Interviewer: What is the target?

Designer: A PepSY domain-containing protein from Psychrobacter, possibly just one domain of it. The site is an acidic stretch of strands, with helices alongside.

Interviewer: The target sequence is: MLNPRNNKRYKNDDIEDSIKRDSRYPAIKQRAVNKVRSMGYRVEDIEFEEKNGRGVFEIEAKRGSQEYEILLGYPNLNVIKIEKD

The starting antibody Fv is: VH: QVQLQESGPGLVAPSQSLSITCTVSGFSDDYSRVNWVRQPPGKGLEWLGMINEEESTSYNSALKSRLSISKDNSKSQVFLKMNSLHTDDTARYYCARKERRALKYWGQGTTVTVSS VL: DIVLTQSPASLSASVGETVTITCRASGNIRNRLAWYQQKQGKSPQLLVYYGKNLADGVPSRFSGSGSGTQYSLKINSLQPDDFGSYYCQHSSSRPYTFGGGTKLEIK

Computed backbone of the complex, before any changes:
């Protein structure tokens, strides 16, 4: 509203910031890491993003020498994507 | 708000080691996703490496044997060490924080000159 | 390692012109490409992430496009503040790499 040119970015930042301030966020983030580890991966990085009005964890992971990108939905940690390389 | 600031030695002799500290503020949740980038005078950007949440590291393939990256979460700091310096290592060194698979937040950089 | 080839290496243009800078990857990077602007004596600033998404505060006259191995940054209606150097960078796999840069100068 205060900056209509940036309205979408402001809106996306508000959603992401709101979720990260939720008292459940740290525990759900740890569960995301644990879920990916339980699937046989070593977690190298995790980011939280907003996509289409929803929170998503974007996880960089390895199994052996192969790198993967794994997307989990927030808060339920449903697997959206597992992609090699 | 996120801020990154590099602190380094300025002038270093060849064959010595370089140590640079990146102090991160405005984030309370982790100090992972810090990347190191350098830029020799008048030249382009060169990615050096990164440290992840699991404290594993990745490095520029050509420099891997001389680099190490570590962190100290209690001080909000990430460290770059480079051994066996050459004059070609003269550059401005940046730390940057990755977000959305891109380097969104950058420090001002610190210039390191390798000269006898 | 994935190599990014930027072209042109340098470019002269006038205020008000439209320019396009290209970045070609040696392998498929699946839109994991960022564009940065660097003004003389300053730190780089993120312009575009995921190939086409504008970073916060970037004017809409900047646009990113492409897929696979071929990517472009377009700047419509050049302003005086747009002159400087531009870099592409991939984050598709490790190690990350930058393109060689494009210097955009005022004609």
């Amino acid at each position: 509203m205060l900056n209509p040119r940036n309205n979408k970015r402001y809106k996306n930042d508000d959603i992401e910031d709101s979720i990260k301030r939720d008292s459940r966020y740290p525990a759900i983030k740890q569960r995301a890491v644990n879920k990916v580890r339980s699937m046989g991966y070593r977690v190298e990085d995790i980011e939280f993003e907003e996509k289409n009005g929803r929170g998503v964890f974007e996880i960089e992971a390895k199994r052996g020498s192969q790198e993967y990108e794994i997307l989990l939905g927030y808060p339920n940690l449903n697997v959206i994507k597992i992609e090699k390389d | 708000q996120v801020q990154l600031q590099e602190s380094g030695p300025g002038l270093v002799a060849p064959s010595q080691s370089l140590s640079i500290t990146c102090t991160v503020s405005g984030f309370s949740d982790d100090y992972s996703r810090v990347n190191w980038v350098r830029q020799p005078p008048g030249k382009g950007l060169e990615w050096l490496g990164m440290i992840n949440e699991e404290e594993s590291t990745s490095y520029n393939s050509a420099l891997k044997s001389r680099l190490s990256i570590s962190k100290d979460n209690s001080k909000s700091q990430v460290f770059l060490k480079m051994n066996s310096l050459h004059t070609d290592d003269t550059a401005r060194y940046y730390c940057a924080r990755k977000e959305r698979r891109a380097l969104k937040y950058w420090g001002q950089g610190t210039t390191v000159t390798v000269s006898s | 390692d994935i190599v990014l080839t930027q072209s042109p290496a340098s470019l002269s243009a006038s205020v008000g012109e439209t320019v396009t800078i290209t970045c070609r990857a040696s392998g498929n990077i699946r839109n994991r490409l960022a564009w940065y602007q660097q003004k003389q004596g300053k730190s780089p600033q993120l312009l575009v992430y995921y190939g086409k998404n504008l970073a916060d505060g970037v004017p809409s006259r900047f646009s990113g496009s492409g897929s696979g191995t071929q990517y472009s940054l377009k700047i419509n209606s050049l302003q005086p503040d747009d002159f400087g150097s531009y870099y592409c960078q991939h984050s598709s796999s490790r190690p990350y790499t930058f393109g060689g840069g494009t210097k955009l100068e005022i004609k």

How should I read the results?

Designer: Structures and binding effects alike are predictions from computer-built interfaces, not measurements. Numbering runs sequentially along each chain. HC and LC mark the antibody's heavy and light chains, and unmarked residues are the target's. Each mutant is built on, and compared with, the best design so far.

Interviewer: What happens with HC N52D and E54D in CDR-H2, plus R101G in CDR-H3?

Designer: The mutant is predicted to be deleterious. Originally, HC Asn52 hydrogen-bonds to the Glu44 backbone, HC Glu54 pairs with Arg37, and HC Arg101 bridges to Glu58, Glu60 and Glu69. The mutant has no reliable placement. Making the binder more negative plausibly suits these acidic strands poorly, but no single change can be blamed.

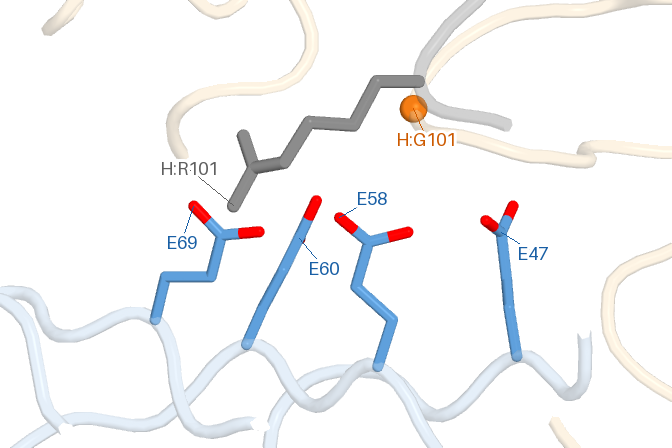
HC R101G near Glu58, Glu60 and Glu69, with the old side chain gray, the new one orange and target residues blue. In every panel, a dashed line is a polar contact in that particular model; the description keeps to bonds found in a majority of the models.

Interviewer: And HC S32H, E53H and R101K?

Designer: Together they are predicted to be neutral. HC Lys101 keeps only the Glu60 salt bridge, while HC His53 preserves the backbone bond to Glu44. Position 32, in CDR-H1, loses a glancing contact with Asp45. New bonds elsewhere, including HC Arg33 to Asp45, may compensate.

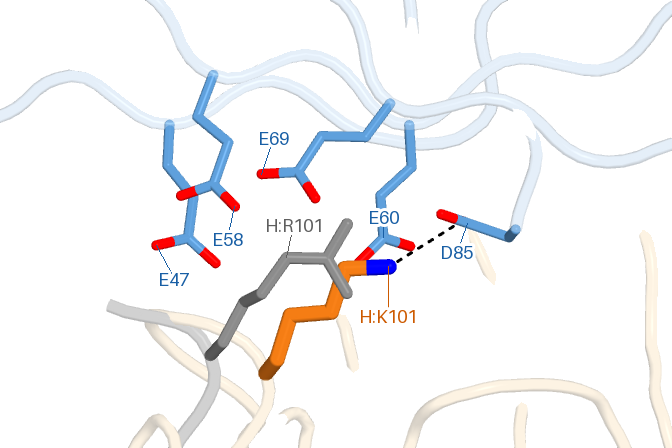
HC R101K with Glu58, Glu60, Glu69 and Asp85.

Interviewer: What about HC R101Q alone?

Designer: That is predicted to be neutral too. Glutamine gives up the salt bridges and only brushes Glu47, Glu58 and Glu60. Exposed charge pairs compete with water, so these may contribute less than they appear to.

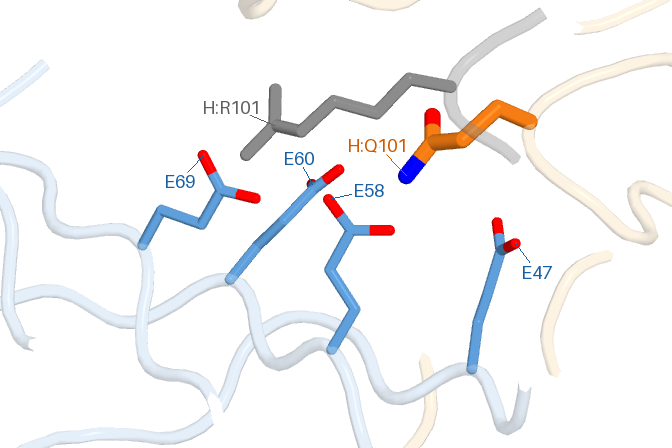
HC R101Q with Glu47, Glu58, Glu60 and Glu69.

Interviewer: Suppose CDR-H3 takes HC E99P, R100T and R101Y.

Designer: The combination is predicted to be deleterious. HC Glu99 sat near the like-charged Glu16, while HC Arg100 paired with Glu16 and bonded through its backbone to Glu47. The new arrangement is uncertain. Removing both arginines while adding proline may disturb the loop's charge and shape.

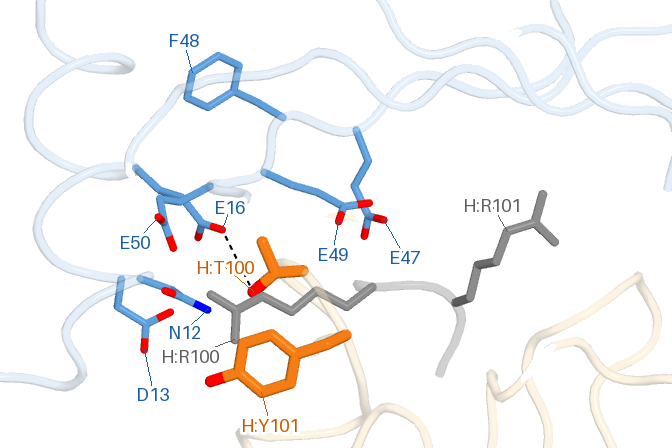
HC R100T and R101Y with target residues including Glu16, Glu47 and Glu49.

Interviewer: How does HC R101P fare?

Designer: It is predicted to be neutral, with some doubt because the complex cannot be placed confidently. Proline cannot form arginine's salt bridges, which again suggests they are dispensable in this design.

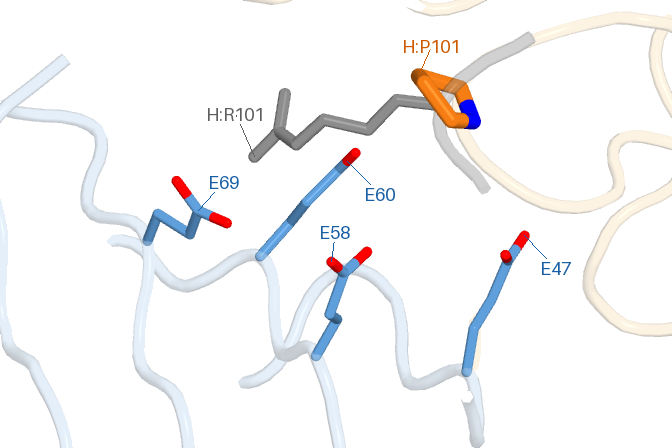
HC R101P with Glu47, Glu58, Glu60 and Glu69.

Interviewer: What does HC D30N do in CDR-H1?

Designer: The change is predicted to be neutral. The aspartate pairs with Lys29 on a helix, whereas asparagine finds no lasting partner. That peripheral salt bridge seems to matter little.

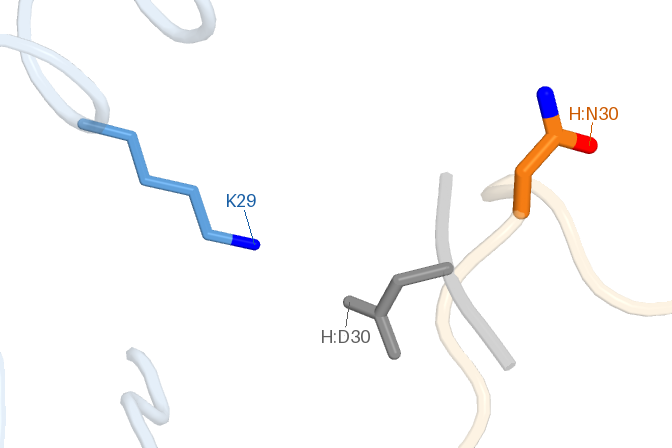
HC D30N with Lys29.

Interviewer: And LC R94S, in CDR-L3?

Designer: Here the effect is predicted to be neutral. The arginine lies against Glu44 and pairs with it and Glu60, while serine merely grazes Glu67. The contacts don't explain why that loss is tolerated.

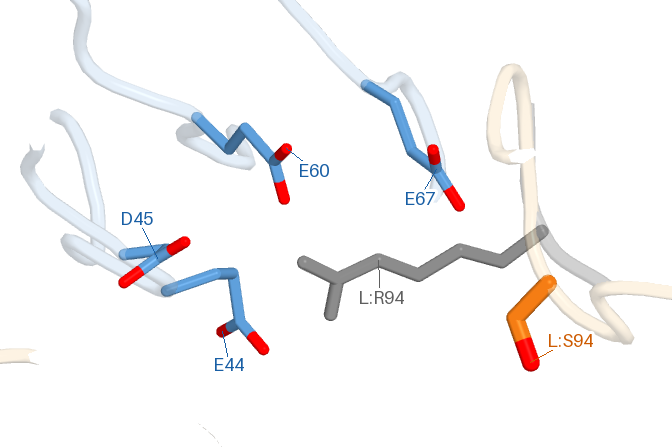
LC R94S with Glu44, Asp45, Glu60 and Glu67.

Interviewer: What about HC R101V with LC Y96Q?

Designer: This pair is predicted to be deleterious. Both original side chains engage Glu60, the CDR-L3 tyrosine through a hydrogen bond, and the mutant's position is unresolved. Since other replacements at HC 101 are tolerated, I suspect the tyrosine change or the combined loss, though neither is isolated.

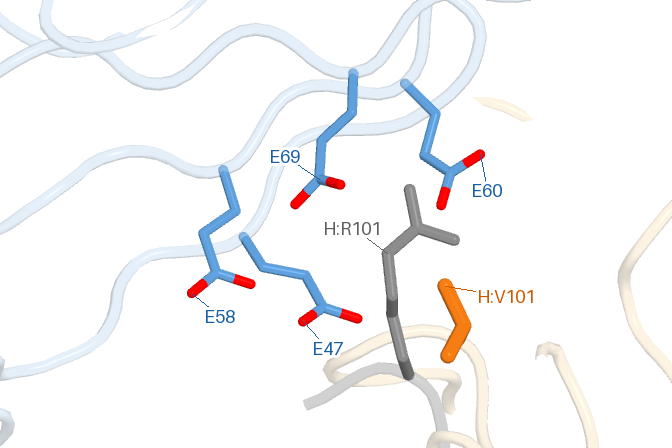
HC R101V with Glu47, Glu58, Glu60 and Glu69.

Interviewer: Take HC S32T and S56M with LC R94F.

Designer: That mutant is predicted to be deleterious. The serines sat lightly against Asp45 and Glu44 respectively, and LC Arg94 paired with Glu44 and Glu60. No dependable binding geometry emerges, but bulkier, greasier groups may fit badly around those carboxylates.

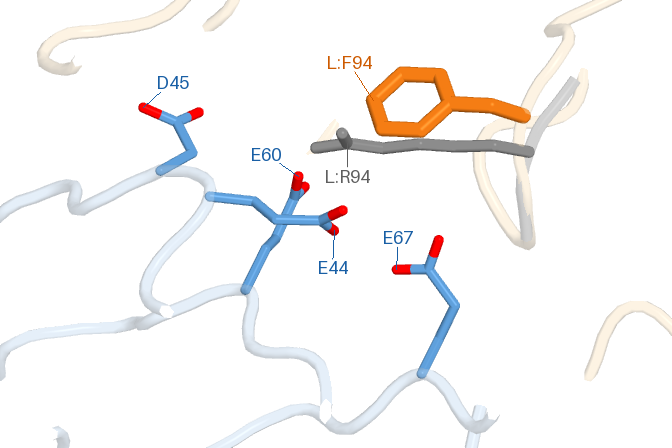
LC R94F with Glu44, Asp45, Glu60 and Glu67.

Interviewer: What comes of LC Y50E in CDR-L2?

Designer: It is predicted to be neutral. Tyrosine's hydrogen bonds to Glu49 and Glu58 give way to a negative charge beside Glu58. That looks unfavorable, and a new bond from HC Arg33 to the Ile46 backbone is only a possible offset.

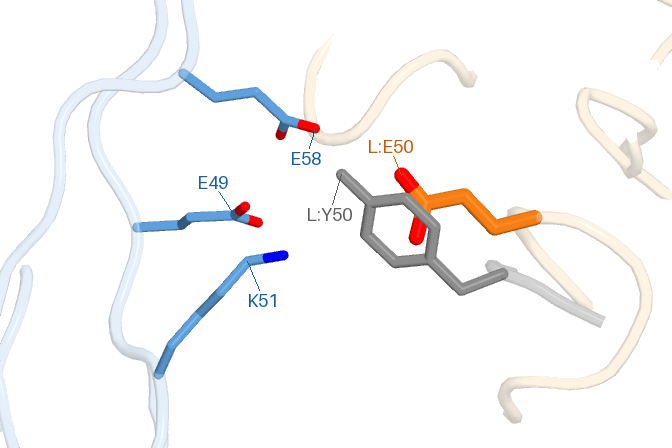
LC Y50E with Glu49, Lys51 and Glu58.

Interviewer: And HC Y31W and R100H with LC S92T?

Designer: These are predicted to be beneficial, and the mutant becomes the best design so far. HC His100 gives up arginine's bridge to Glu16 but keeps the backbone bond to Glu47, adds another hydrogen bond to it and rests against Glu49. HC Glu99 also leaves Glu16's vicinity. HC Trp31, like the tyrosine, has no consistent contact, and LC Thr92 only skims Glu67 and Asp85. Histidine's fit against the strand is a plausible cause, but the changes share the credit.

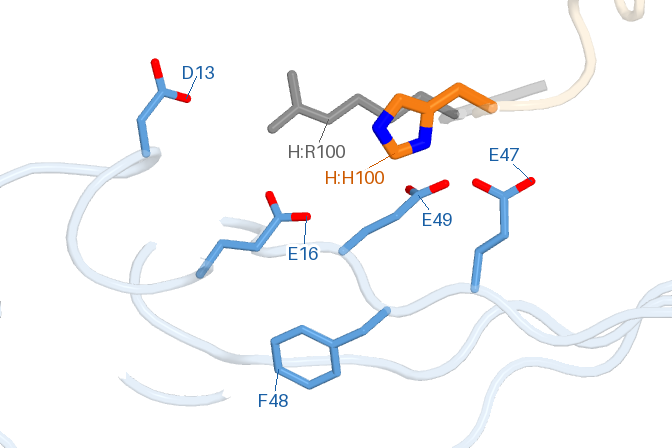
HC R100H with Glu16, Glu47, Phe48 and Glu49.

Interviewer: On that design, what about HC R33F, H100N and R101H?

Designer: The set is predicted to be deleterious. HC Arg33 in CDR-H1 engaged Asp45, Ile46 and Glu47, but phenylalanine holds none of them. HC Asn100 retains only the backbone bond to Glu47, and HC His101 trades the salt bridges for contact with Glu47. The binder shifts, and HC Lys98 loses Glu60. The accumulated losses probably explain the result.

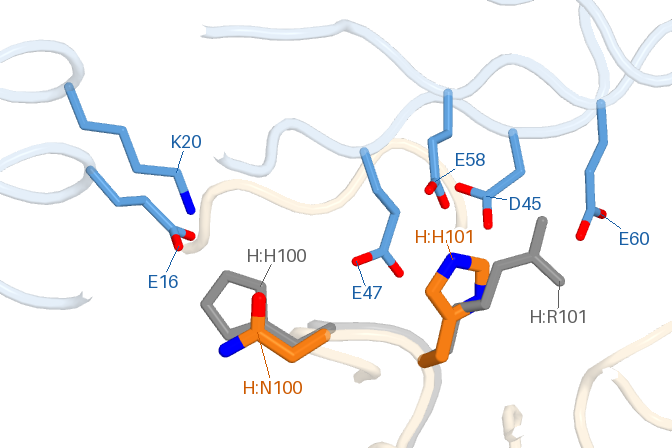
HC R101H and H100N near Asp45, Glu47, Glu58 and Glu60, with the old binder laid onto the new pose.

Interviewer: What does HC E99Y do by itself?

Designer: It is predicted to be strongly deleterious. The glutamate hardly meets Glu47, and the mutant has no trustworthy placement, so contacts don't explain the size of the effect. A large ring might disrupt CDR-H3.

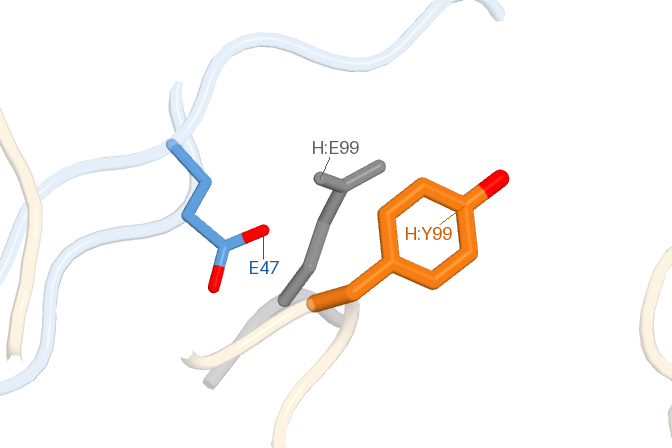
HC E99Y near Glu47, with the mutant laid onto the earlier design's pose.

Interviewer: And LC R94S in this background?

Designer: Now it is predicted to be deleterious. Here the arginine pairs with Glu67 as well as Glu44 and Glu60, and bonds to Glu67 through its backbone. Serine keeps only a faint touch there, and LC Arg30 loses Glu69. The arginine's wider network may explain why the same change now carries a cost.

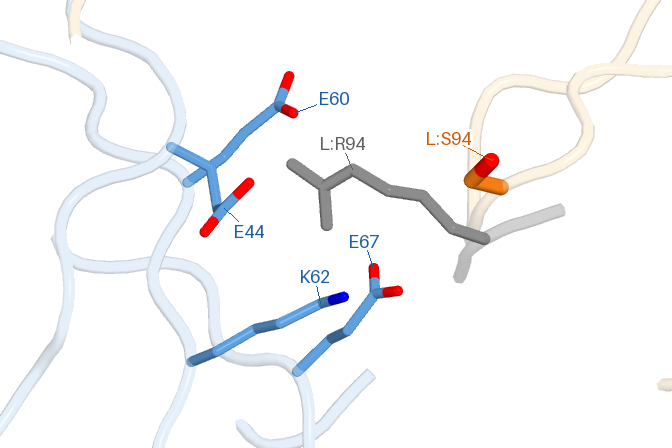
LC R94S with Glu44, Glu60, Lys62 and Glu67.

Interviewer: How about HC N52T?

Designer: This single change is predicted to be beneficial and is carried forward. Threonine keeps asparagine's bond to the Glu44 backbone and adds packing against Asp45. HC Glu54 settles against Val43 and Glu44, and HC Ser56 against Glu44. A compact, branched side chain seems to seat CDR-H2 more snugly, outweighing lost bonds from CDR-L3 to Glu60 and Glu67.

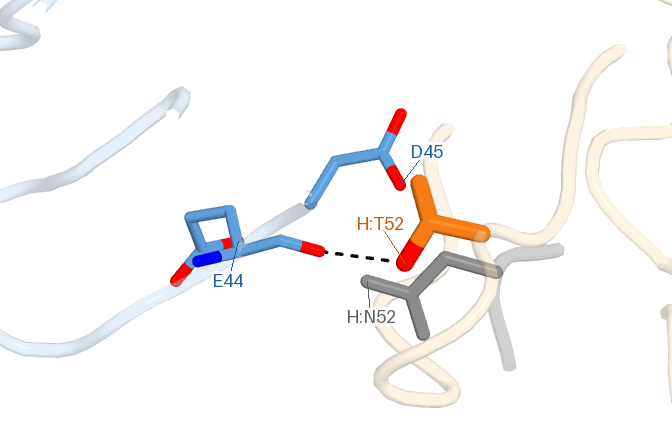
HC N52T with Glu44 and Asp45, the old binder laid onto the new pose.

Interviewer: What happens with HC E54P plus LC R94S?

Designer: The pair is predicted to be deleterious. Proline loses the Arg37 salt bridge and most of the packing, while serine loses Glu44 and Glu60. The binder moves and HC Trp31 reaches Asp45 and Ile46, apparently without making up the loss. The serine was already costly, so proline's share is unclear.

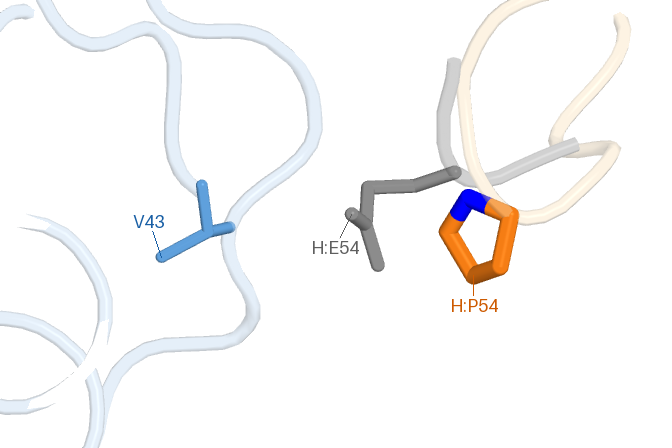
HC E54P near Val43, with the old binder laid onto the new pose.

Interviewer: And HC R33V with LC N53R?

Designer: Together they are predicted to be beneficial, and both are kept. HC Arg33 paired with Glu47 but sat near the like-charged Lys20, whereas valine simply packs against Asp45. In CDR-L2, LC Arg53 pairs with Glu49, despite nearby Lys51, where asparagine had no regular partner. The binder shifts, HC Thr52 loses its contacts, and HC Trp31 spreads onto the target's Val33, Val43 and Glu44. The smaller valine may allow that packing, but neither change is assessed alone.

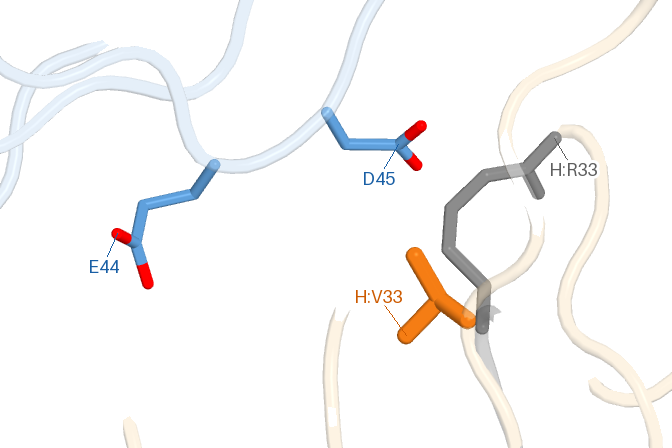
HC R33V with Glu44 and Asp45, the old binder laid onto the new pose.

Interviewer: Which design is best overall?

Designer: That one, carrying HC Y31W, R33V, N52T and R100H with LC N53R and S92T. It is predicted to bind far better than the start, with moderate confidence in its interface.

Its sequence is: VH: QVQLQESGPGLVAPSQSLSITCTVSGFSDDWSVVNWVRQPPGKGLEWLGMITEEESTSYNSALKSRLSISKDNSKSQVFLKMNSLHTDDTARYYCARKEHRALKYWGQGTTVTVSS VL: DIVLTQSPASLSASVGETVTITCRASGNIRNRLAWYQQKQGKSPQLLVYYGKRLADGVPSRFSGSGSGTQYSLKINSLQPDDFGSYYCQHSTSRPYTFGGGTKLEIK

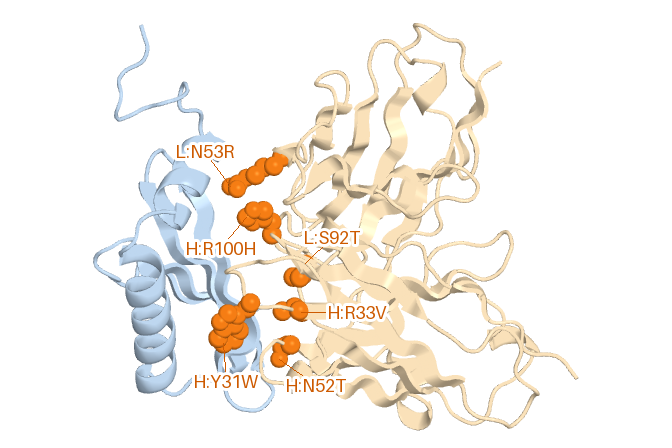
The final complex, target pale blue and binder pale orange, with side chains that differ from the start as orange spheres.

Interviewer: So what does this target want from a binder?

Designer: The predictions favor positive charge facing its acidic strands. LC Arg94 meets Glu44 and Glu67, HC Lys98 meets Asp45 and Glu60, and LC Arg53 meets Glu49. LC Arg30, LC Arg32 and HC Arg101 gather around Glu69, although the last is replaceable in the starting design. HC Glu54 supplies the opposite charge for Arg37.

They also favor close fit: tryptophan at HC 31 over the target's Val33 and Val43 through Ile46, compact side chains at HC 33 and 52, and histidine at HC 100 against Glu47 and Glu49. They argue against tyrosine at HC 99, removing LC Arg94 once its network has grown, and stripping several polar contacts from the acidic patch at once.